# Minibinder substitutions against a bacterial DUF5655 domain

A methionine in a loop of the target, a bacterial DUF5655 domain-containing protein, offered a flexible, hydrophobic side chain to a 65-residue helical minibinder. All structures and binding outcomes here were computed, not measured.

Target sequence: MELILEEESISANSMKNCHKIMLDIFGDDVRLVKYWGPVQMNVFYLEYHYSPCDYKIILECERGFIVIKVQNTDGDVFRPSMLFPEAKHFHYAAVEKDVLQLTELTRKAIKENLIIFEPA

Starting binder: DDIAFYFWFYIDAGADKNPEARRLALRFLEVANDDGDSPEGRAEMREILAQMHVIVMRTLAEAAA

Computed backbone of the complex, before any changes:
Amino acid sequence: MELILEEESISANSMKNCHKIMLDIFGDDVRLVKYWGPVQMNVFYLEYHYSPCDYKIILECERGFIVIKVQNTDGDVFRPSMLFPEAKHFHYAAVEKDVLQLTELTRKAIKENLIIFEPA
Amino acid sequence: DDIAFYFWFYIDAGADKNPEARRLALRFLEVANDDGDSPEGRAEMREILAQMHVIVMRTLAEAAA
Repeated sequence: MELILEEESISANSMKNCHKIMLDIFGDDVRLVKYWGPVQMNVFYLEYHYSPCDYKIILECERGFIVIKVQNTDGDVFRPSMLFPEAKHFHYAAVEKDVLQLTELTRKAIKENLIIFEPA
Repeated sequence: DDIAFYFWFYIDAGADKNPEARRLALRFLEVANDDGDSPEGRAEMREILAQMHVIVMRTLAEAAA
């Protein structure tokens, strides 16, 4: 599906940039399947289907901070912060280098077979 | 991180819709991306927030009059 936001705002631009980076990093392996927001305090949610492994990749933003989760078909979860020291800092949706870093770490975990899923 | 909280507080309070404050907000994000980890960059970000504060509070005061 396409990301369609009705207003132009700094918050909406940050959400669009997160989406662009997800598509840039993962390419044809992901497609957007669900989204909400943005609402006040830069709160939004982007959900993708990752076709090679049938994962959900969920990018959530709360008060400007992003978290990425990977879920398998059983609903077990992985976050890059579970594995990478670099992912344990706050990452901001409006800061391109932060979104790139967190997305690249997520891709690395998947491609290098590093994920140990935990029950949700 | 107080800087991120106040940034979005001012955006929601109207900085995104005031041309002068919006220009400051875009500059804030540029500094955050280019130099946000250094003491100099963070000092500039705080100075920008102080300027956004003045504009937003003035705008709110005018609307309440």

Binder helix 1 initially set F5, W8 and D12 against that methionine, M41, and its neighbours. Helix 2 reached target I10 at one end and A94, E96 and K97 toward the other. Each variant was built on and compared with the best design so far, the working design.

## D37Q

D37Q produced predicted binding about equivalent to that of the starting design. Binder loop residue D37 had formed a salt bridge with target K97, whereas the neutral glutamine only grazed H89, F90 and D98. The charge pair apparently contributed little, and D37 stayed.

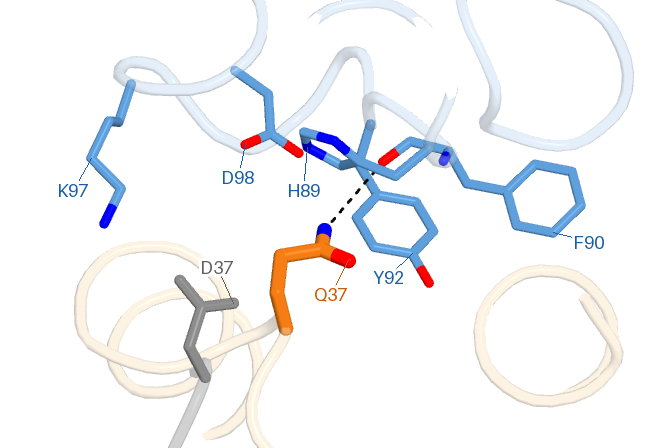
D37Q near target H89, F90, K97 and D98, with the old side chain gray, the new one orange and target residues blue. The close-ups each come from a single predicted structure, whose polar contacts are dashed; the text goes by what most predictions agree on, which may be fewer bonds.

## A50D

The complex bearing A50D was predicted to be tighter, and this became the working design. Neither residue at this helix 3 position made lasting contact with the target, so the contacts did not explain the gain.

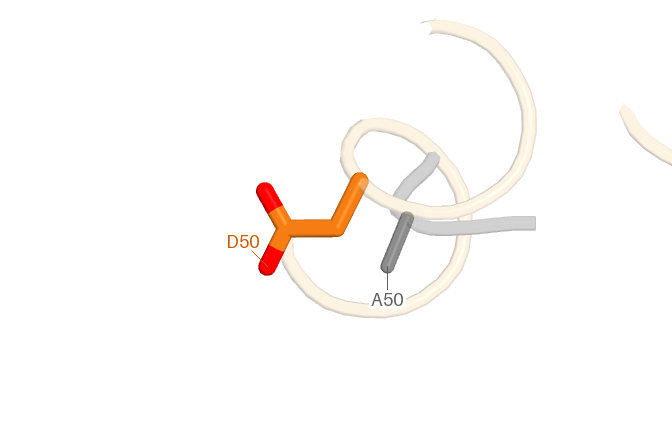
A50D, with no target residue close enough to be drawn.

## D12N

In the D12N variant, modelled binding was far weaker. Binder D12 had rested against target Q40 and hydrogen-bonded to the M41 backbone; with asparagine, no reliable binding arrangement emerged. The two side chains are similar in size, suggesting that the carboxylate, a strong acceptor for backbone NH groups, mattered.

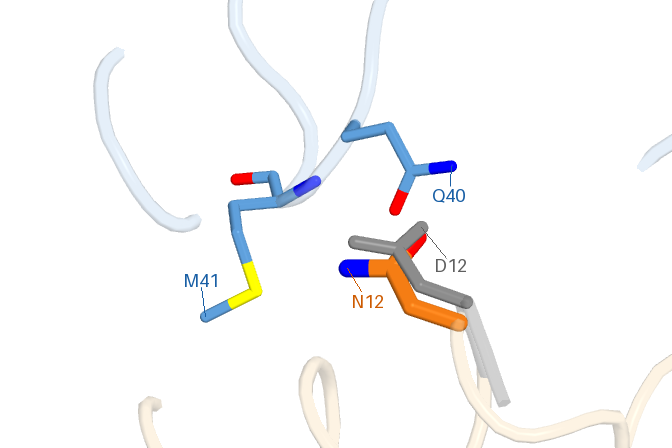
D12N beside target Q40 and M41.

## A4N/R42F

Introduced together, A4N/R42F improved predicted binding and were carried forward. In helix 1, A4 had only brushed target R63. Asparagine hydrogen-bonded to the backbone of R63, H91 and A93 and lay against R63 and Y92, while binder F7 gained contact with A93. Helix 3 position 42 remained marginal to target Y92. The new amide was a plausible source of the gain, but neither substitution was tested alone.

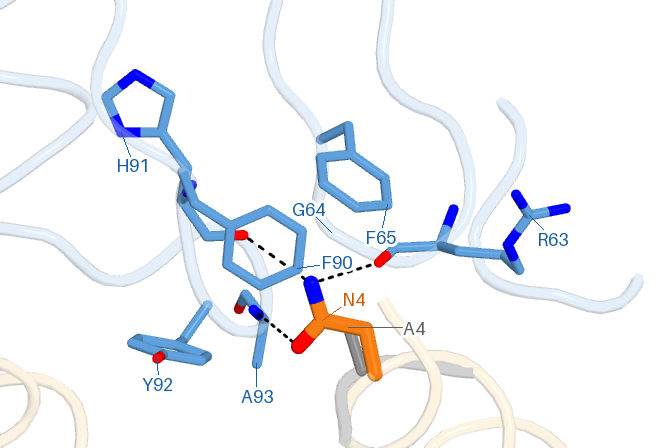
A4N among target R63, H91, Y92 and A93.

## F5Y

F5Y yielded a binder predicted to be about equal to the working design. Both rings packed against target M41 and R63, and the added hydroxyl found no hydrogen-bond partner on the target. F5 was retained.

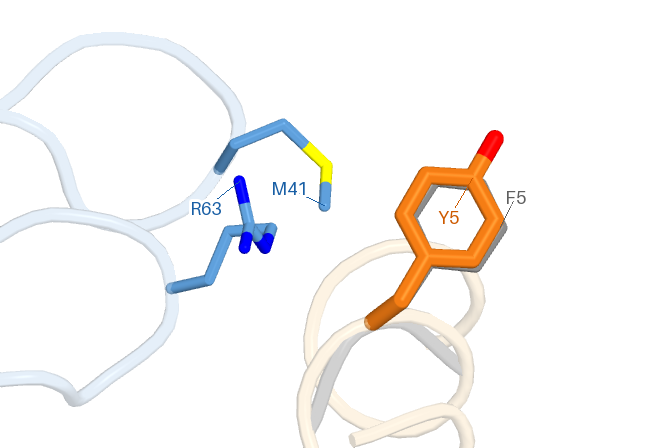
F5Y against target M41 and R63.

## N33I

N33I was flagged as probably much looser than the working design. In helix 2, N33 had contacted target V95 and hydrogen-bonded with K97, including its backbone. Isoleucine, which has no polar side-chain atoms, merely skimmed E96 and K97. Binder F42 gained packing against Y92, evidently too little to compensate.

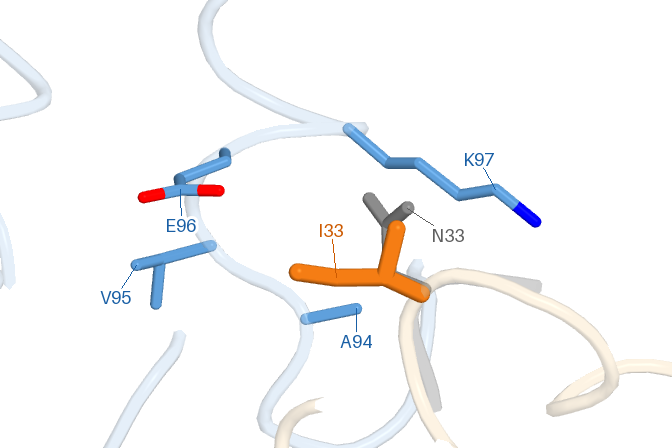
N33I alongside target V95, E96 and K97.

## A32P/N33L

A32P/N33L produced far looser predicted binding. Proline lost the light contacts of A32 with target Y92, V95 and K97, and leucine lay against Y92 instead of bonding to K97. Binder N4 also lost its bonds to H91 and A93, and F7 left A93. Both the missing amide and proline's tendency to distort helices could have contributed.

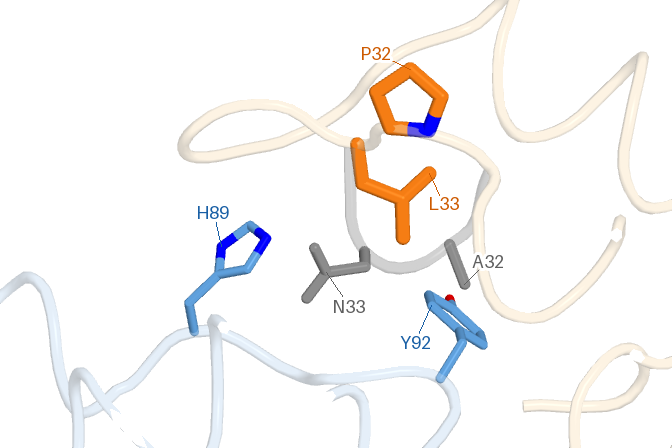
A32P/N33L near target H89 and Y92, with the old binder laid onto the new pose.

## N4M/N33Y

The complex bearing N4M/N33Y was likely far looser, and could not be modelled with confidence. Larger side chains replaced both binder amides that had bonded to target backbone, around R63, H91 and A93 and at K97. Their separate costs were unresolved.

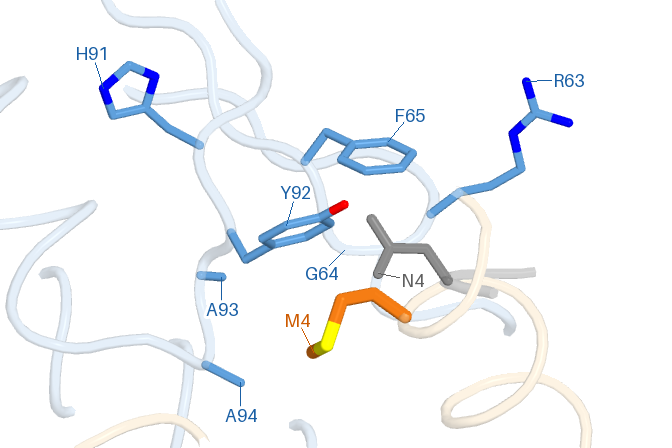
N4M near target R63, H91, Y92 and A93.

## F9Q/A25K

In the F9Q/A25K variant, predicted binding was much weaker, with no dependable placement of the binder. F9 in helix 1 had only grazed target M41, and A25 in helix 2 target I10. Such light contacts explained little, although the polar replacements may have disturbed the binder's own packing.

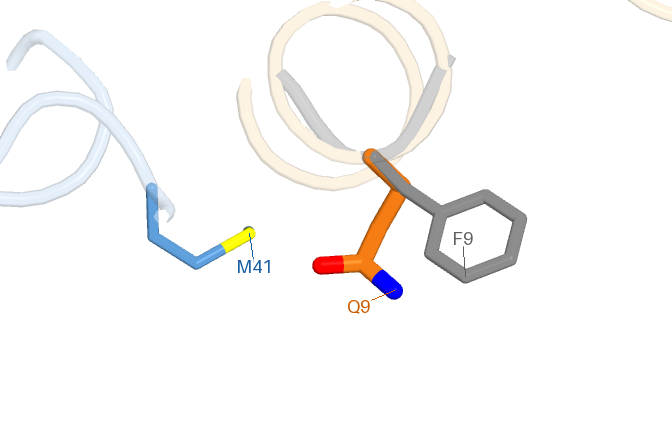
F9Q near target M41, with the variant laid onto the earlier design's pose.

## D12W

D12W was a large setback for predicted binding. Tryptophan still lay against target Q40 but lost the hydrogen bond to the M41 backbone, and binder N4 stopped packing against R63. As with D12N, the result pointed to a need for the carboxylate, which extra bulk did not replace.

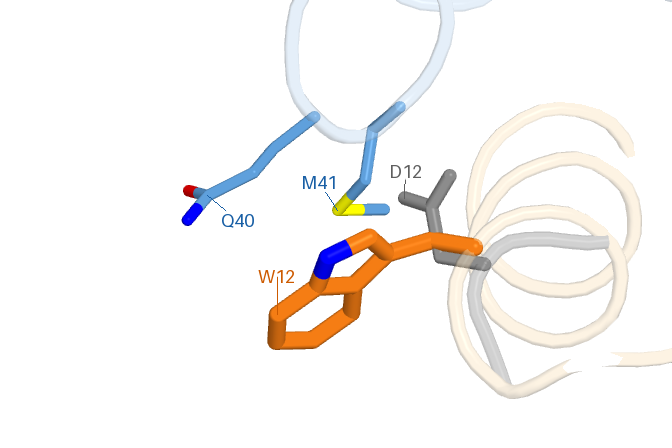
D12W beside target Q40 and M41.

## A25N/L26N

A25N/L26N yielded a far looser binder in the prediction, without a trustworthy pose. Binder L26 had packed against target I10, with A25 at the fringe. Polar amides probably suited this aliphatic surface poorly, and asparagine also favors helices less than either original residue.

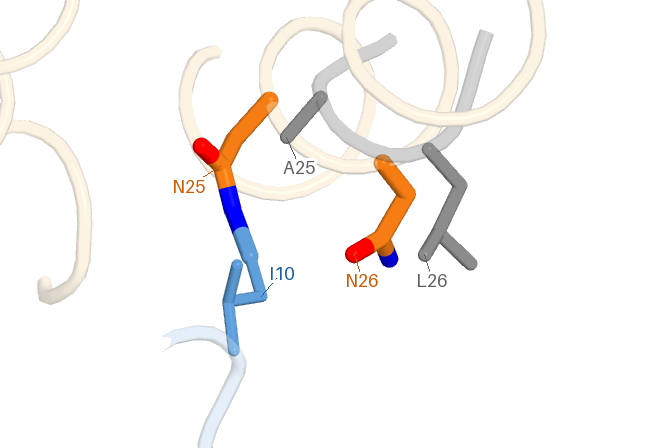
A25N/L26N next to target I10.

## F5I/W8I

F5I/W8I was flagged as probably far looser, and its position on the target was uncertain. Binder F5 had covered target M41 and R63, while W8 had spanned I10, S11, M41, N42, R63 and A93. Short, branched isoleucines presumably could not cover the same surface as the rings.

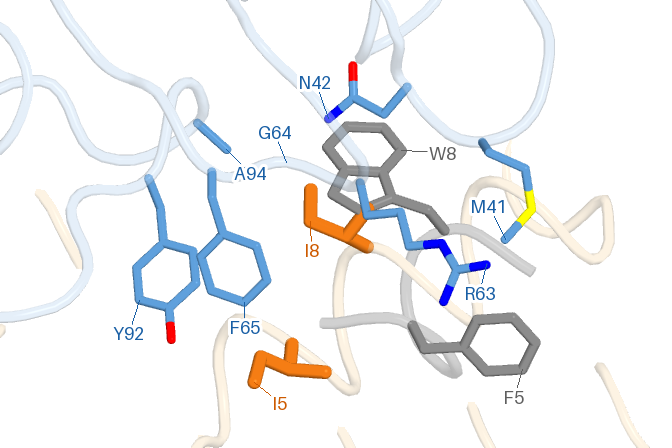
F5I/W8I near target M41, N42, R63 and G64.

## F5Y/D16E/A32K/V54P

F5Y/D16E/A32K/V54P produced tighter predicted binding and became the working design. Binder Y5 kept target M41 but no longer packed against R63. In the loop, E16 preserved the aspartate's contacts with S9 and I10, including the hydrogen bond to the I10 backbone. K32 settled against A93, while helix 3 position 54 stayed clear of the target.

Elsewhere, binder W8 gained contact with G64, N33 a bond to the E96 backbone, and D37 contact with F90. Binder I3 left Y92, and N4 lost its R63 packing and H91 bond. F5Y alone had been neutral, and no single substitution could be credited.

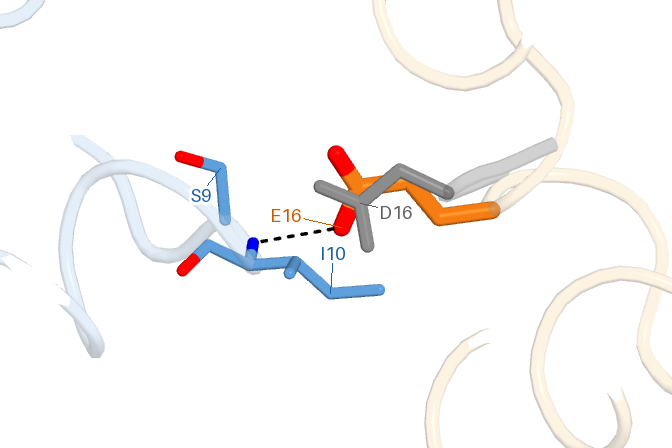
D16E against target S9 and I10.

## W8F

The complex bearing W8F was predicted to be far looser. Phenylalanine kept target M41, N42, R63 and G64 but lost I10 and S11. Binder K32 left A93, and N33 lost V95 and its bond to the K97 backbone, despite new packing of N4 on Y92 and L29 on I10. The larger indole appeared necessary to bridge the target's I10 helix and M41 loop.

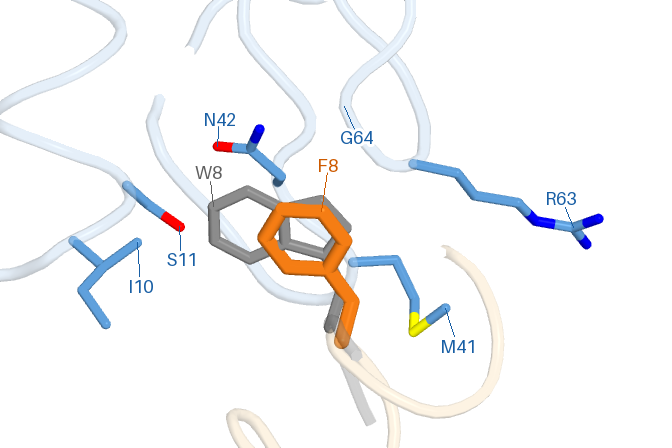
W8F among target I10, S11, M41, N42, R63 and G64.

## D12N/E16F/N33V/D37E

In the D12N/E16F/N33V/D37E variant, computed binding was far weaker and no convincing complex formed. The substitutions altered the binder's partners for the backbone of target M41, I10, E96 and K97, along with its F90 contact. D12N had been very costly alone, so little could be concluded about the others.

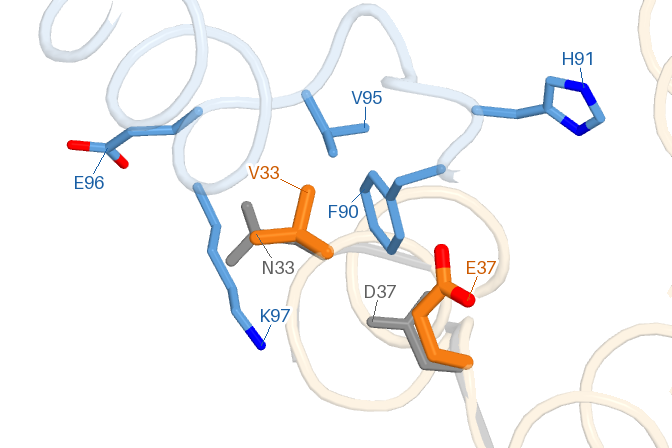
N33V/D37E near target F90, V95, E96 and K97, with the variant laid onto the earlier design's pose.

## I11W

I11W was a major setback for predicted binding and left the pose unresolved. Binder I11, in helix 1, had only lightly touched target I10. Tryptophan may have crowded this edge of the interface or the binder's own helices.

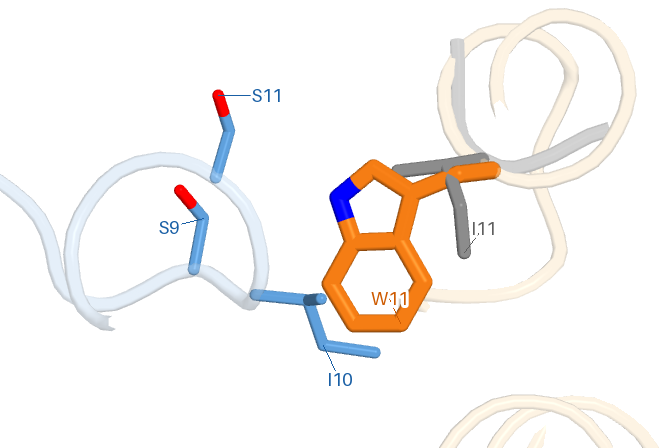
I11W near target S9, I10 and S11, with the variant laid onto the earlier design's pose.

## N4A/Y5F/W8F/K32A

N4A/Y5F/W8F/K32A yielded a much looser predicted binder with no reliable pose. Binder N4, Y5 and K32, which had contacted target F65, M41 and A93 respectively, reverted to their starting identities. W8F had already caused a large loss alone and could have accounted for this one.

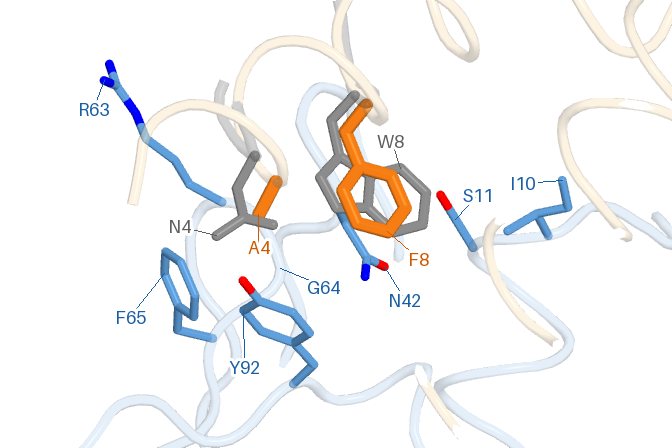
N4A/W8F near target I10, S11, R63, G64 and F65.

## A25L/N33D

A25L/N33D was flagged as probably far looser. Binder L25 packed more fully against target I10 than alanine had. D33 kept V95 and a bond from its own backbone to K97, but lost the bonds to the E96 and K97 backbone. Binder K32 moved from A93 to Y92 and D37 left F90, while W8 gained a bond to Y92 and I11 packed against I10. Unlike asparagine, a charged aspartate side chain cannot donate hydrogen bonds, which may have mattered, though A25L was not tested separately.

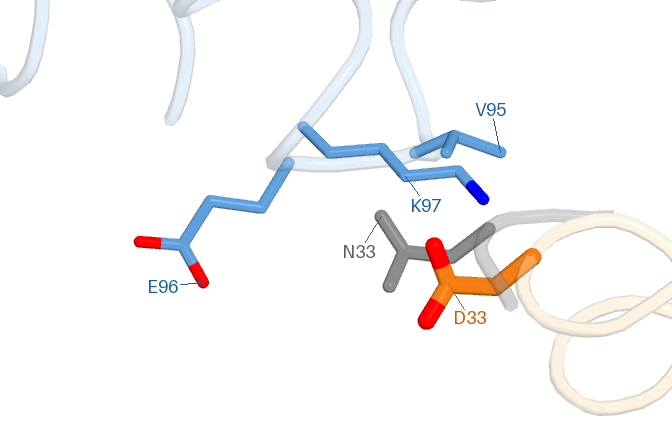
N33D alongside target V95, E96 and K97.

## Final design

The best design carried A4N/F5Y/D16E/A32K/R42F/A50D/V54P. Its interface was modelled with confidence, and its predicted binding was far better than at the start.

Final sequence: DDINYYFWFYIDAGAEKNPEARRLALRFLEVKNDDGDSPEGFAEMREILDQMHPIVMRTLAEAAA

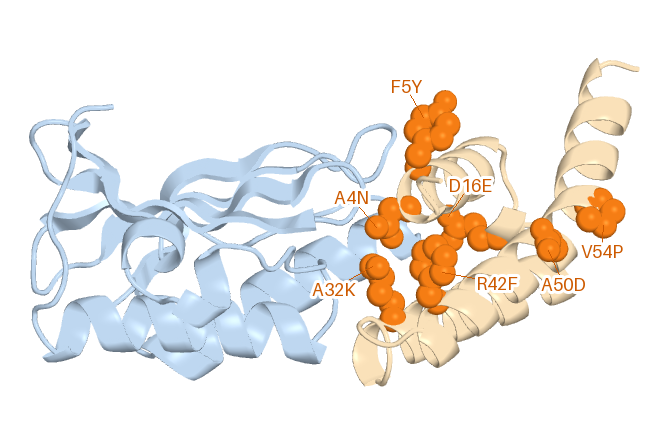
The final complex, with the target pale blue, the binder pale orange and side chains that differ from the start as orange spheres.

## What the target wanted

The predictions favored a hydrophobic centre flanked by hydrogen bonds to target backbone. The key binder positions were tryptophan at 8, bridging target I10/S11, M41/N42 and R63/G64; aspartate at 12, for the M41 backbone; and asparagine at 33, for the E96/K97 backbone. Every variant that replaced one of them fared far worse.

In support, the models accepted phenylalanine or tyrosine at binder position 5 against target M41, and aspartate or glutamate at 16 for the I10 backbone. The best design also set binder L26 against I10, N4 against F65 and K32 against A93, though their individual worth was not isolated. The initial salt bridge to K97 appeared dispensable.

The predictions argued against shrinking W8, losing the D12 carboxylate or N33 amide, and putting tryptophan at 11. On evidence from combined substitutions only, they also disfavored polar residues at 9, 25 and 26 and proline at 32.